# Changing a minibinder against a Brevibacillus response regulator

The target is a response regulator from Brevibacillus.

Target sequence: MSTAMLYYLAWHEDDWLDEVLDRFPEINAIVPSVKTFELLAKQRESGEVERAVLVLNAAVEQERCKEFLRLFQEHPQLSADPLYIVGLKPEEEEAWQEAYPHAKIIVITGFAVEFDYDAVLARMEIDLEGAH

Starting binder: NRSGRELMKLTKDRYVVTLIKYTDPDDPLPYGNLVTDEDGNVTVYDYPTRGDALRAAFAIARQ

Every structure and outcome here reflects a computed view of the interface, not a laboratory measurement.

## 1. K12I/R50F/F58H

Problem: Binder K12 touches target V31, R50 forms salt bridges with target D18 and D22, and F58 rests against target A10, W11, H12, E13 and L17. Is K12I/R50F/F58H a predicted improvement over the start?

Solution: No, it is a large step backward, with no reliable pose. Losing the salt bridges and making position 58 more polar may both hurt. The start remains the working design.

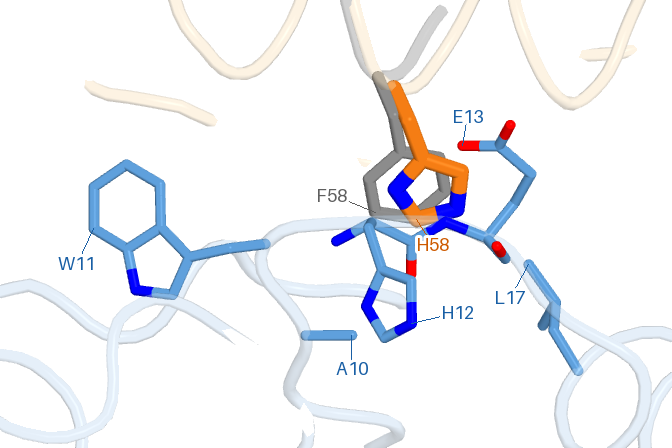
F58H overlaid on the earlier pose, with the old side chain gray, the new one orange, and target A10 to E13 and L17 blue. Only one of the repeated predictions is pictured each time, with dashes for its possible hydrogen bonds; the discussion ignores those that don't recur across predictions.

## 2. M8L/L10I/F58W

Problem: On the binder's strand, M8 contacts target L17, I27 and A29, and L10 contacts target A29 and I30. On its helix, F58 covers the target patch around W11. Is M8L/L10I/F58W predicted to bind more strongly?

Solution: No, it appears to bind far more weakly. Its placement is uncertain, but all three changes keep hydrophobic side chains, suggesting that shape matters too.

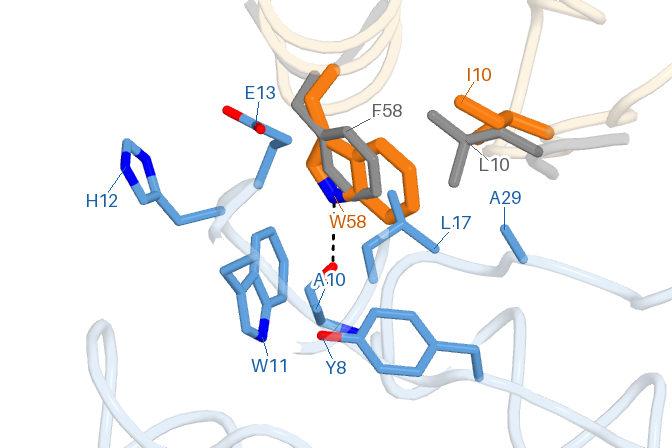
F58W and L10I near target Y8, A10 to E13, L17 and A29.

## 3. L54F/R55E/R62E

Problem: In the binder's helix, L54 lies against target E13, L17 and L21, R55 touches target E13, and R62 hydrogen-bonds to the target's W11 backbone. Would L54F/R55E/R62E strengthen the modelled grip?

Solution: No, the predicted grip weakens sharply, and no dependable pose emerges. Two new glutamates may be repelled by target E13, and phenylalanine may crowd position 54.

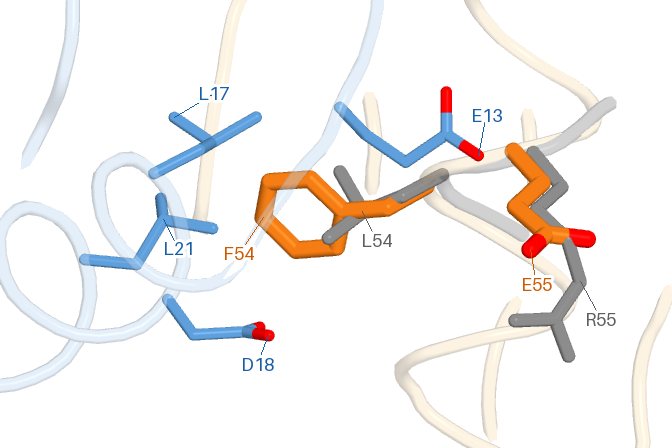
L54F and R55E overlaid on the earlier pose beside target E13, L17, D18 and L21.

## 4. E6P/R55Y/A61M

Problem: Binder E6, on the strand, sits near the like-charged target E26. Binder R55 touches target E13, and A61 only grazes target V31. Weaker or stronger in prediction: the binder with E6P/R55Y/A61M?

Solution: Stronger, and this mutant becomes the working design. Binder P6, Y55 and M61 contact target E26, E13 and V31, respectively. Binder K12 also reaches target W11, and D13 gains a backbone hydrogen bond to target T36. Relieved repulsion and added packing could both contribute.

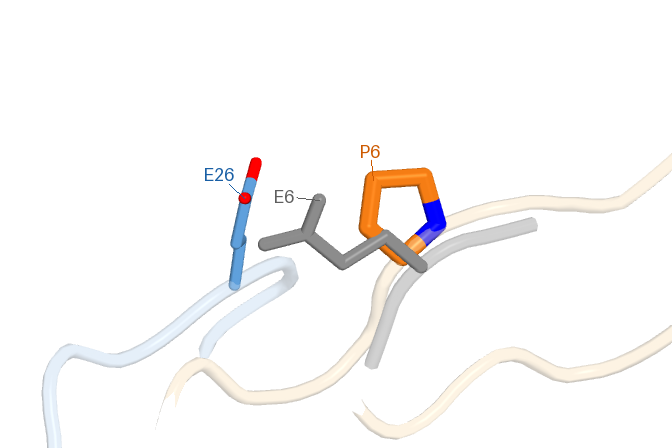
E6P beside target E26.

## 5. L7T/L10R/F58Y

Problem: Binder L7 pairs backbone to backbone with target I27, L10 touches target A29 and I30, and F58 covers the target's W11 patch. What is the predicted binding consequence of L7T/L10R/F58Y?

Solution: Greatly reduced binding, without a trustworthy pose. Arginine at position 10 plausibly puts a charge against nonpolar residues, though no change is tested alone.

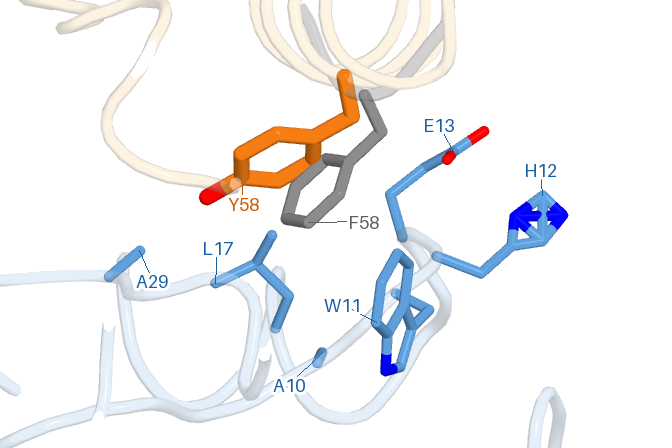
F58Y overlaid on the earlier pose near target A10 to E13, L17 and A29.

## 6. L7F/K9A/L54F

Problem: Binder L7 and K9 bond through their backbones to target I27, and K9 also to target A29. Binder L54 meets target E13, L17 and L21. Is L7F/K9A/L54F expected to improve on the working design?

Solution: No, it falls far behind and cannot be placed reliably. Both mutants carrying L54F have fared badly, hinting that the ring fits poorly against the target helix.

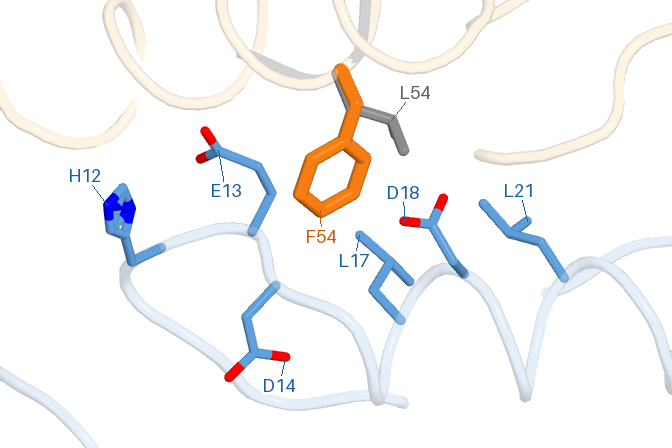
L54F overlaid on the earlier pose near target E13, L17, D18 and L21.

## 7. M8I/D13Q

Problem: Binder M8 sits among target L17, I27 and A29. In the binder's loop, D13 hydrogen-bonds to target S33 and T36 and touches K35. Is M8I/D13Q predicted to bind more strongly?

Solution: No, it appears much weaker, and its contacts are uncertain. Branched isoleucine may not fit where flexible methionine does, or the longer glutamine may disturb the loop's bonds.

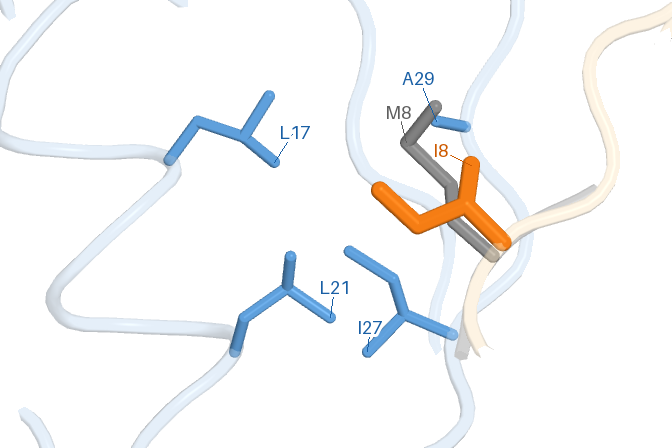
M8I among target L17, L21, I27 and A29.

## 8. R5E/T11V/R62H

Problem: Binder R5 bonds to the target's P25 backbone, and T11 pairs with the target backbone at A29 and V31. Binder R62 bonds to target W11 and now forms a salt bridge with E13. Would R5E/T11V/R62H tighten the computed grip?

Solution: No, the predicted grip loosens greatly, leaving no convincing pose. Removing two arginines and adding a glutamate probably suits this acidic surface poorly.

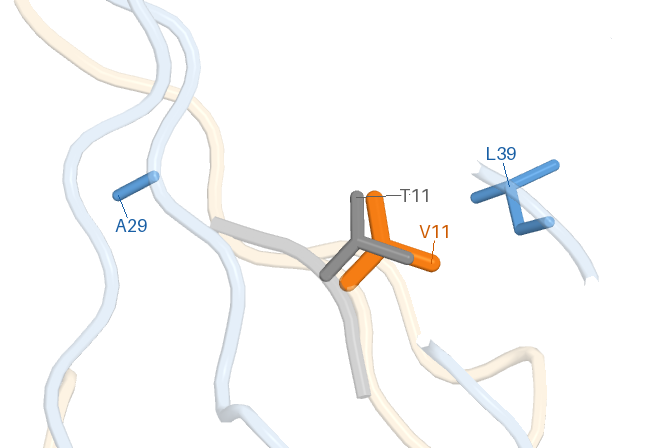
T11V overlaid on the earlier pose near target A29 and L39.

## 9. M8G/K9R/F58N

Problem: Binder M8 and F58 both contact target L17 and nearby residues, while K9 pairs with the target strand at I27 and A29. Weaker or stronger, as modelled: the binder with M8G/K9R/F58N?

Solution: Far weaker, with no settled placement. Stripping out two large hydrophobic side chains is the likely cost, and glycine may also loosen the strand.

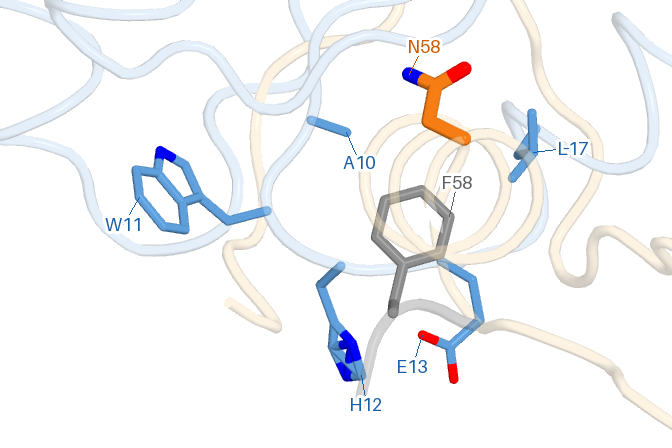
F58N overlaid on the earlier pose against target A10 to E13 and L17.

## 10. L7R/K12S

Problem: Binder L7 makes only its backbone pairing with target I27, and K12, in the loop, touches target W11 and V31. What does L7R/K12S do to predicted binding?

Solution: It enhances it, and both changes join the working design. R7 keeps the pairing, touches target P25 and hydrogen-bonds to the target backbone at L21, F24 and P25. S12 touches target V31, and binder D13 shifts its backbone bond from target T36 to K35. Arginine's ability to reach backbone carbonyls may help, but serine could matter as well.

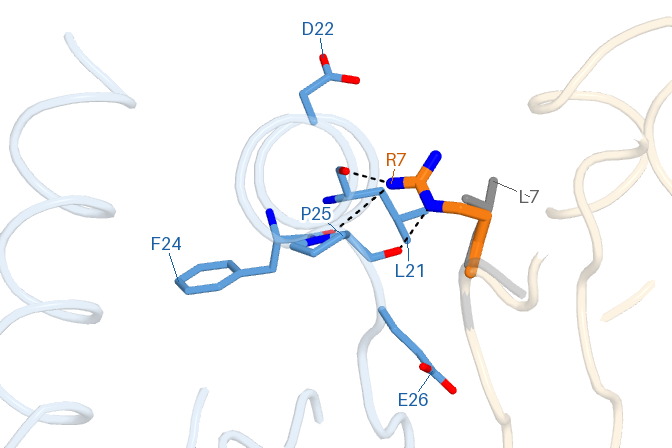
L7R near target L21, D22, F24, P25 and E26.

## 11. P6K/R50H/F58V

Problem: Binder P6 touches target E26, R50 bridges to target D18 and D22 while leaning on L21, and F58 covers the target's W11 patch. Is P6K/R50H/F58V a predicted improvement?

Solution: No, it is a major setback, lacking a reliable pose. Short, mostly neutral histidine probably cannot replace the salt bridges, and valine offers less surface than a ring.

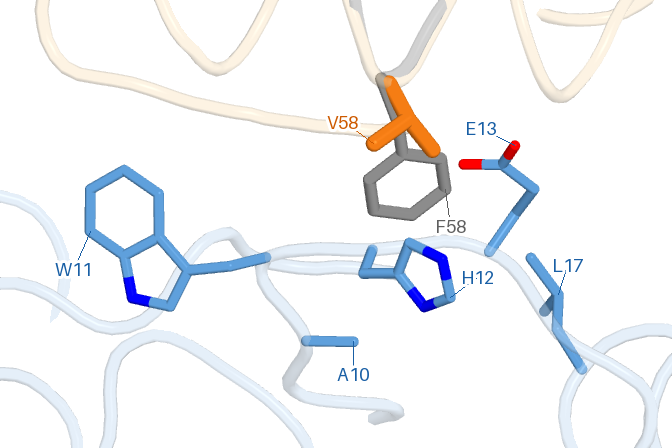
F58V overlaid on the earlier pose against target A10 to E13 and L17.

## 12. Y55R/F58Y/M61A

Problem: Along the binder's helix, Y55 touches target E13, F58 contacts target A10 to E13 and L17, and M61 meets target V31. Is Y55R/F58Y/M61A predicted to bind more strongly?

Solution: Yes, it appears stronger and becomes the working design, restoring the original residues at 55 and 61. R55 and Y58 keep the same partners, A61 hardly reaches target V31, and binder R62 gains packing against target W11. Tyrosine's hydroxyl may suit this partly polar patch, and arginine its negative charge, but their effects are not separated.

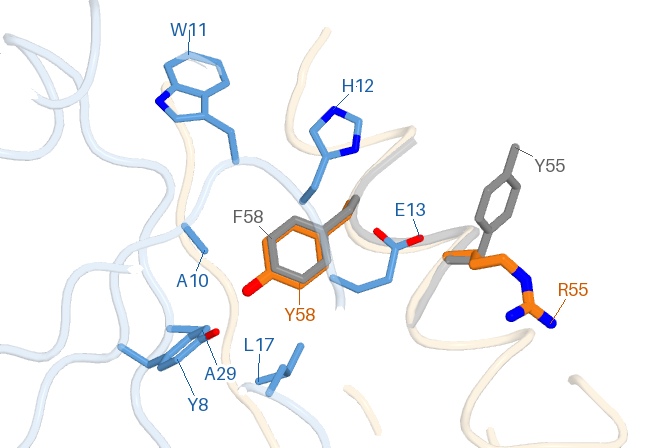
F58Y and Y55R near target Y8, A10 to E13, L17 and A29.

## 13. P6H/L10F

Problem: Binder P6 rests against target E26, and L10 against target A29 and I30. Would P6H/L10F strengthen the modelled grip?

Solution: No, the predicted grip is much weaker. H6 scarcely meets target E26, and F10 loses target I30. Binder M8 gains target L21, but R7 loses its bonds to target L21 and P25. The bulkier residues may shift the strand.

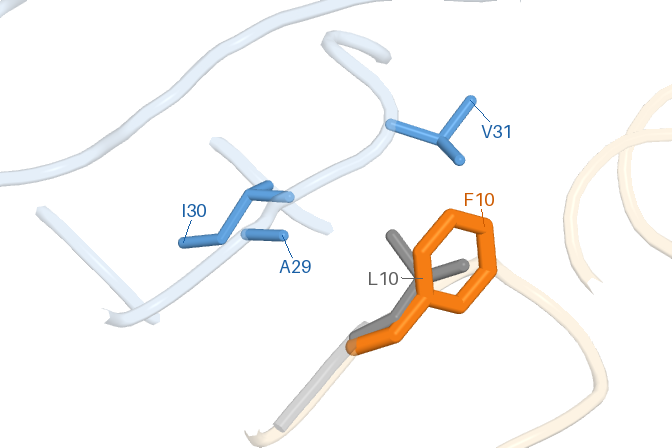
L10F beside target A29, I30 and V31.

## 14. R55Q/R62T

Problem: Binder R55 touches target E13, while R62 hydrogen-bonds to target W11 and H12 and forms a salt bridge with E13. Weaker or stronger in prediction: the binder with R55Q/R62T?

Solution: Neither, so the working design stays. Q55 still touches target E13, and T62 lies against target W11 and V31. Neutral residues seem acceptable here, perhaps because new packing offsets the lost bonds.

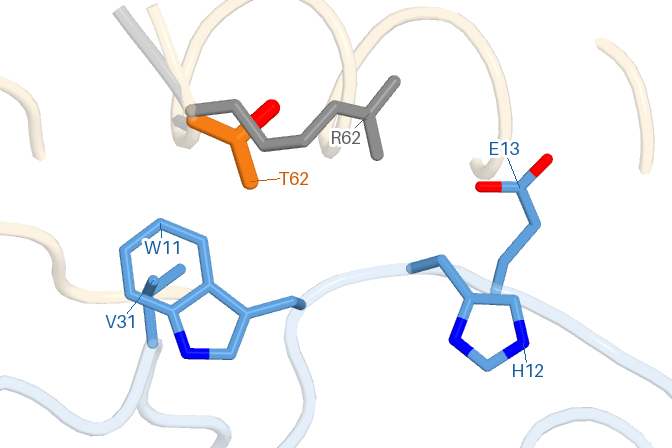
R62T near target W11, H12, E13 and V31.

## 15. R7E/K9R/Y58F

Problem: Binder R7 bonds to the target backbone at L21, P25 and I27, K9 pairs with target I27 and A29, and Y58 covers the target's W11 patch. What is the computed binding consequence of R7E/K9R/Y58F?

Solution: Essentially unaltered binding, and the changes are not kept. E7 retains only the pairing with target I27, while R9 and F58 keep their partners. Binder M8 loses target I27, but R5 gains a bond to target P25, possibly standing in for R7.

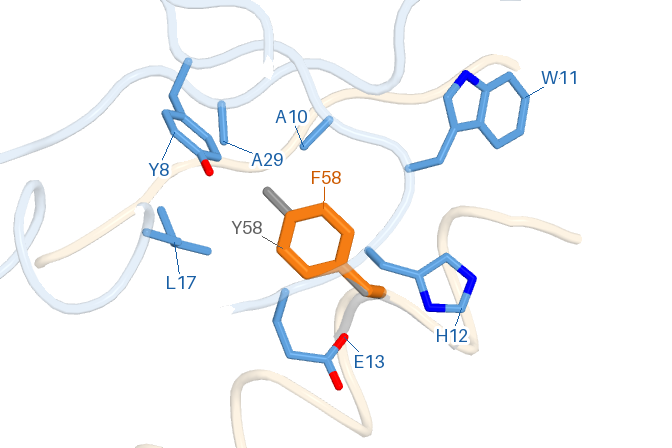
Y58F near target Y8, A10 to E13, L17 and A29.

## 16. L10I/L54M

Problem: Binder L10 touches target A29 and I30, and L54 touches target E13, L17 and L21. Is L10I/L54M expected to improve on the working design?

Solution: No, it is on par and is set aside. I10 loses target I30, while M54 adds target D18. Both sites seem to accept a similarly sized aliphatic residue, although opposing effects could cancel.

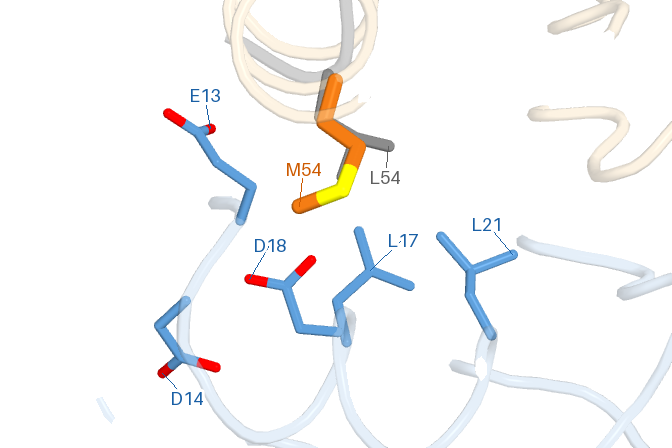
L54M beside target E13, D14, L17, D18 and L21.

## 17. P6R/R7I/K9R

Problem: Binder P6 touches target E26, R7 bonds to target L21, P25 and I27, and K9 pairs with target I27 and A29. Is P6R/R7I/K9R predicted to bind more strongly?

Solution: No, it appears comparable, and the working design stands. I7 and R9 preserve the backbone pairing. A salt bridge from R6 to target E26 and a bond from binder R5 to target P25 may offset the loss of R7's side-chain bonds.

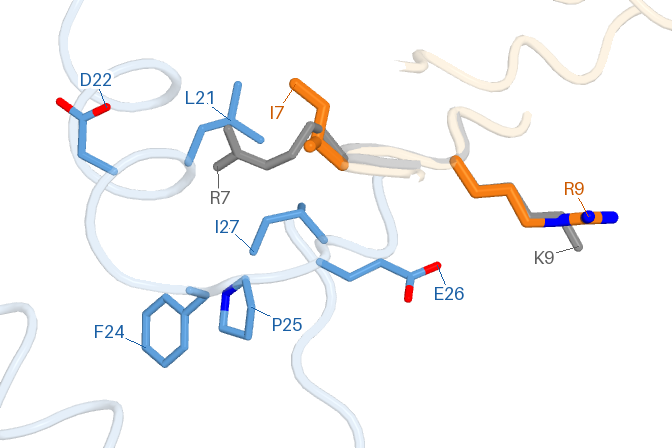
R7I and K9R near target L21, D22 and F24 to I27.

## What this target wants

The best design is mutant 12, which carries E6P/L7R/K12S/F58Y relative to the start. It is predicted to bind far better than the start, with a confidently modelled interface.

Final binder: NRSGRPRMKLTSDRYVVTLIKYTDPDDPLPYGNLVTDEDGNVTVYDYPTRGDALRAAYAIARQ

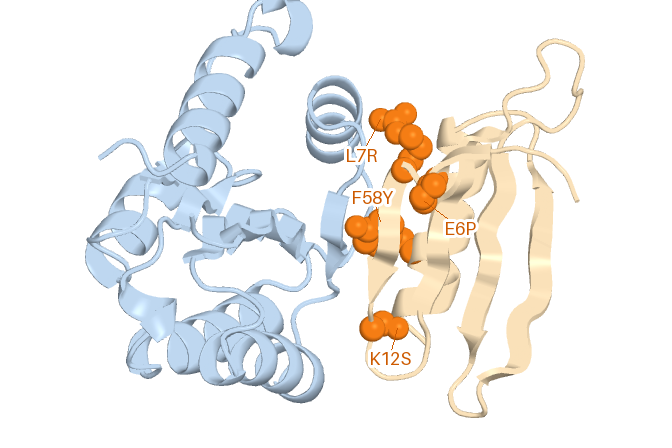
The final complex, with the target pale blue, the binder pale orange and side chains that differ from the start as orange spheres.

The predictions favor a binder strand whose positions 7, 9 and 11 pair through the backbone with target I27, A29 and V31. Between them, methionine at 8 and leucine or isoleucine at 10 supply hydrophobic packing. Proline or arginine at 6 avoids repelling target E26, while arginine at 7 adds bonds but appears replaceable. In the binder's loop, S12 meets target V31, and D13 meets target S33 and K35.

On the binder's helix, they favor R50 facing target D18 and D22, leucine or methionine at 54, and phenylalanine or tyrosine at 58. Positions 55 and 62 accept arginines or the neutral glutamine and threonine pair.

The predictions disfavor mutants that replace binder M8 or R50, put phenylalanine at 10 or 54, put arginine at 10, carry the other residues tried at 58, or place glutamates at 55 and 62. These changes always come with others, so each warning remains an inference.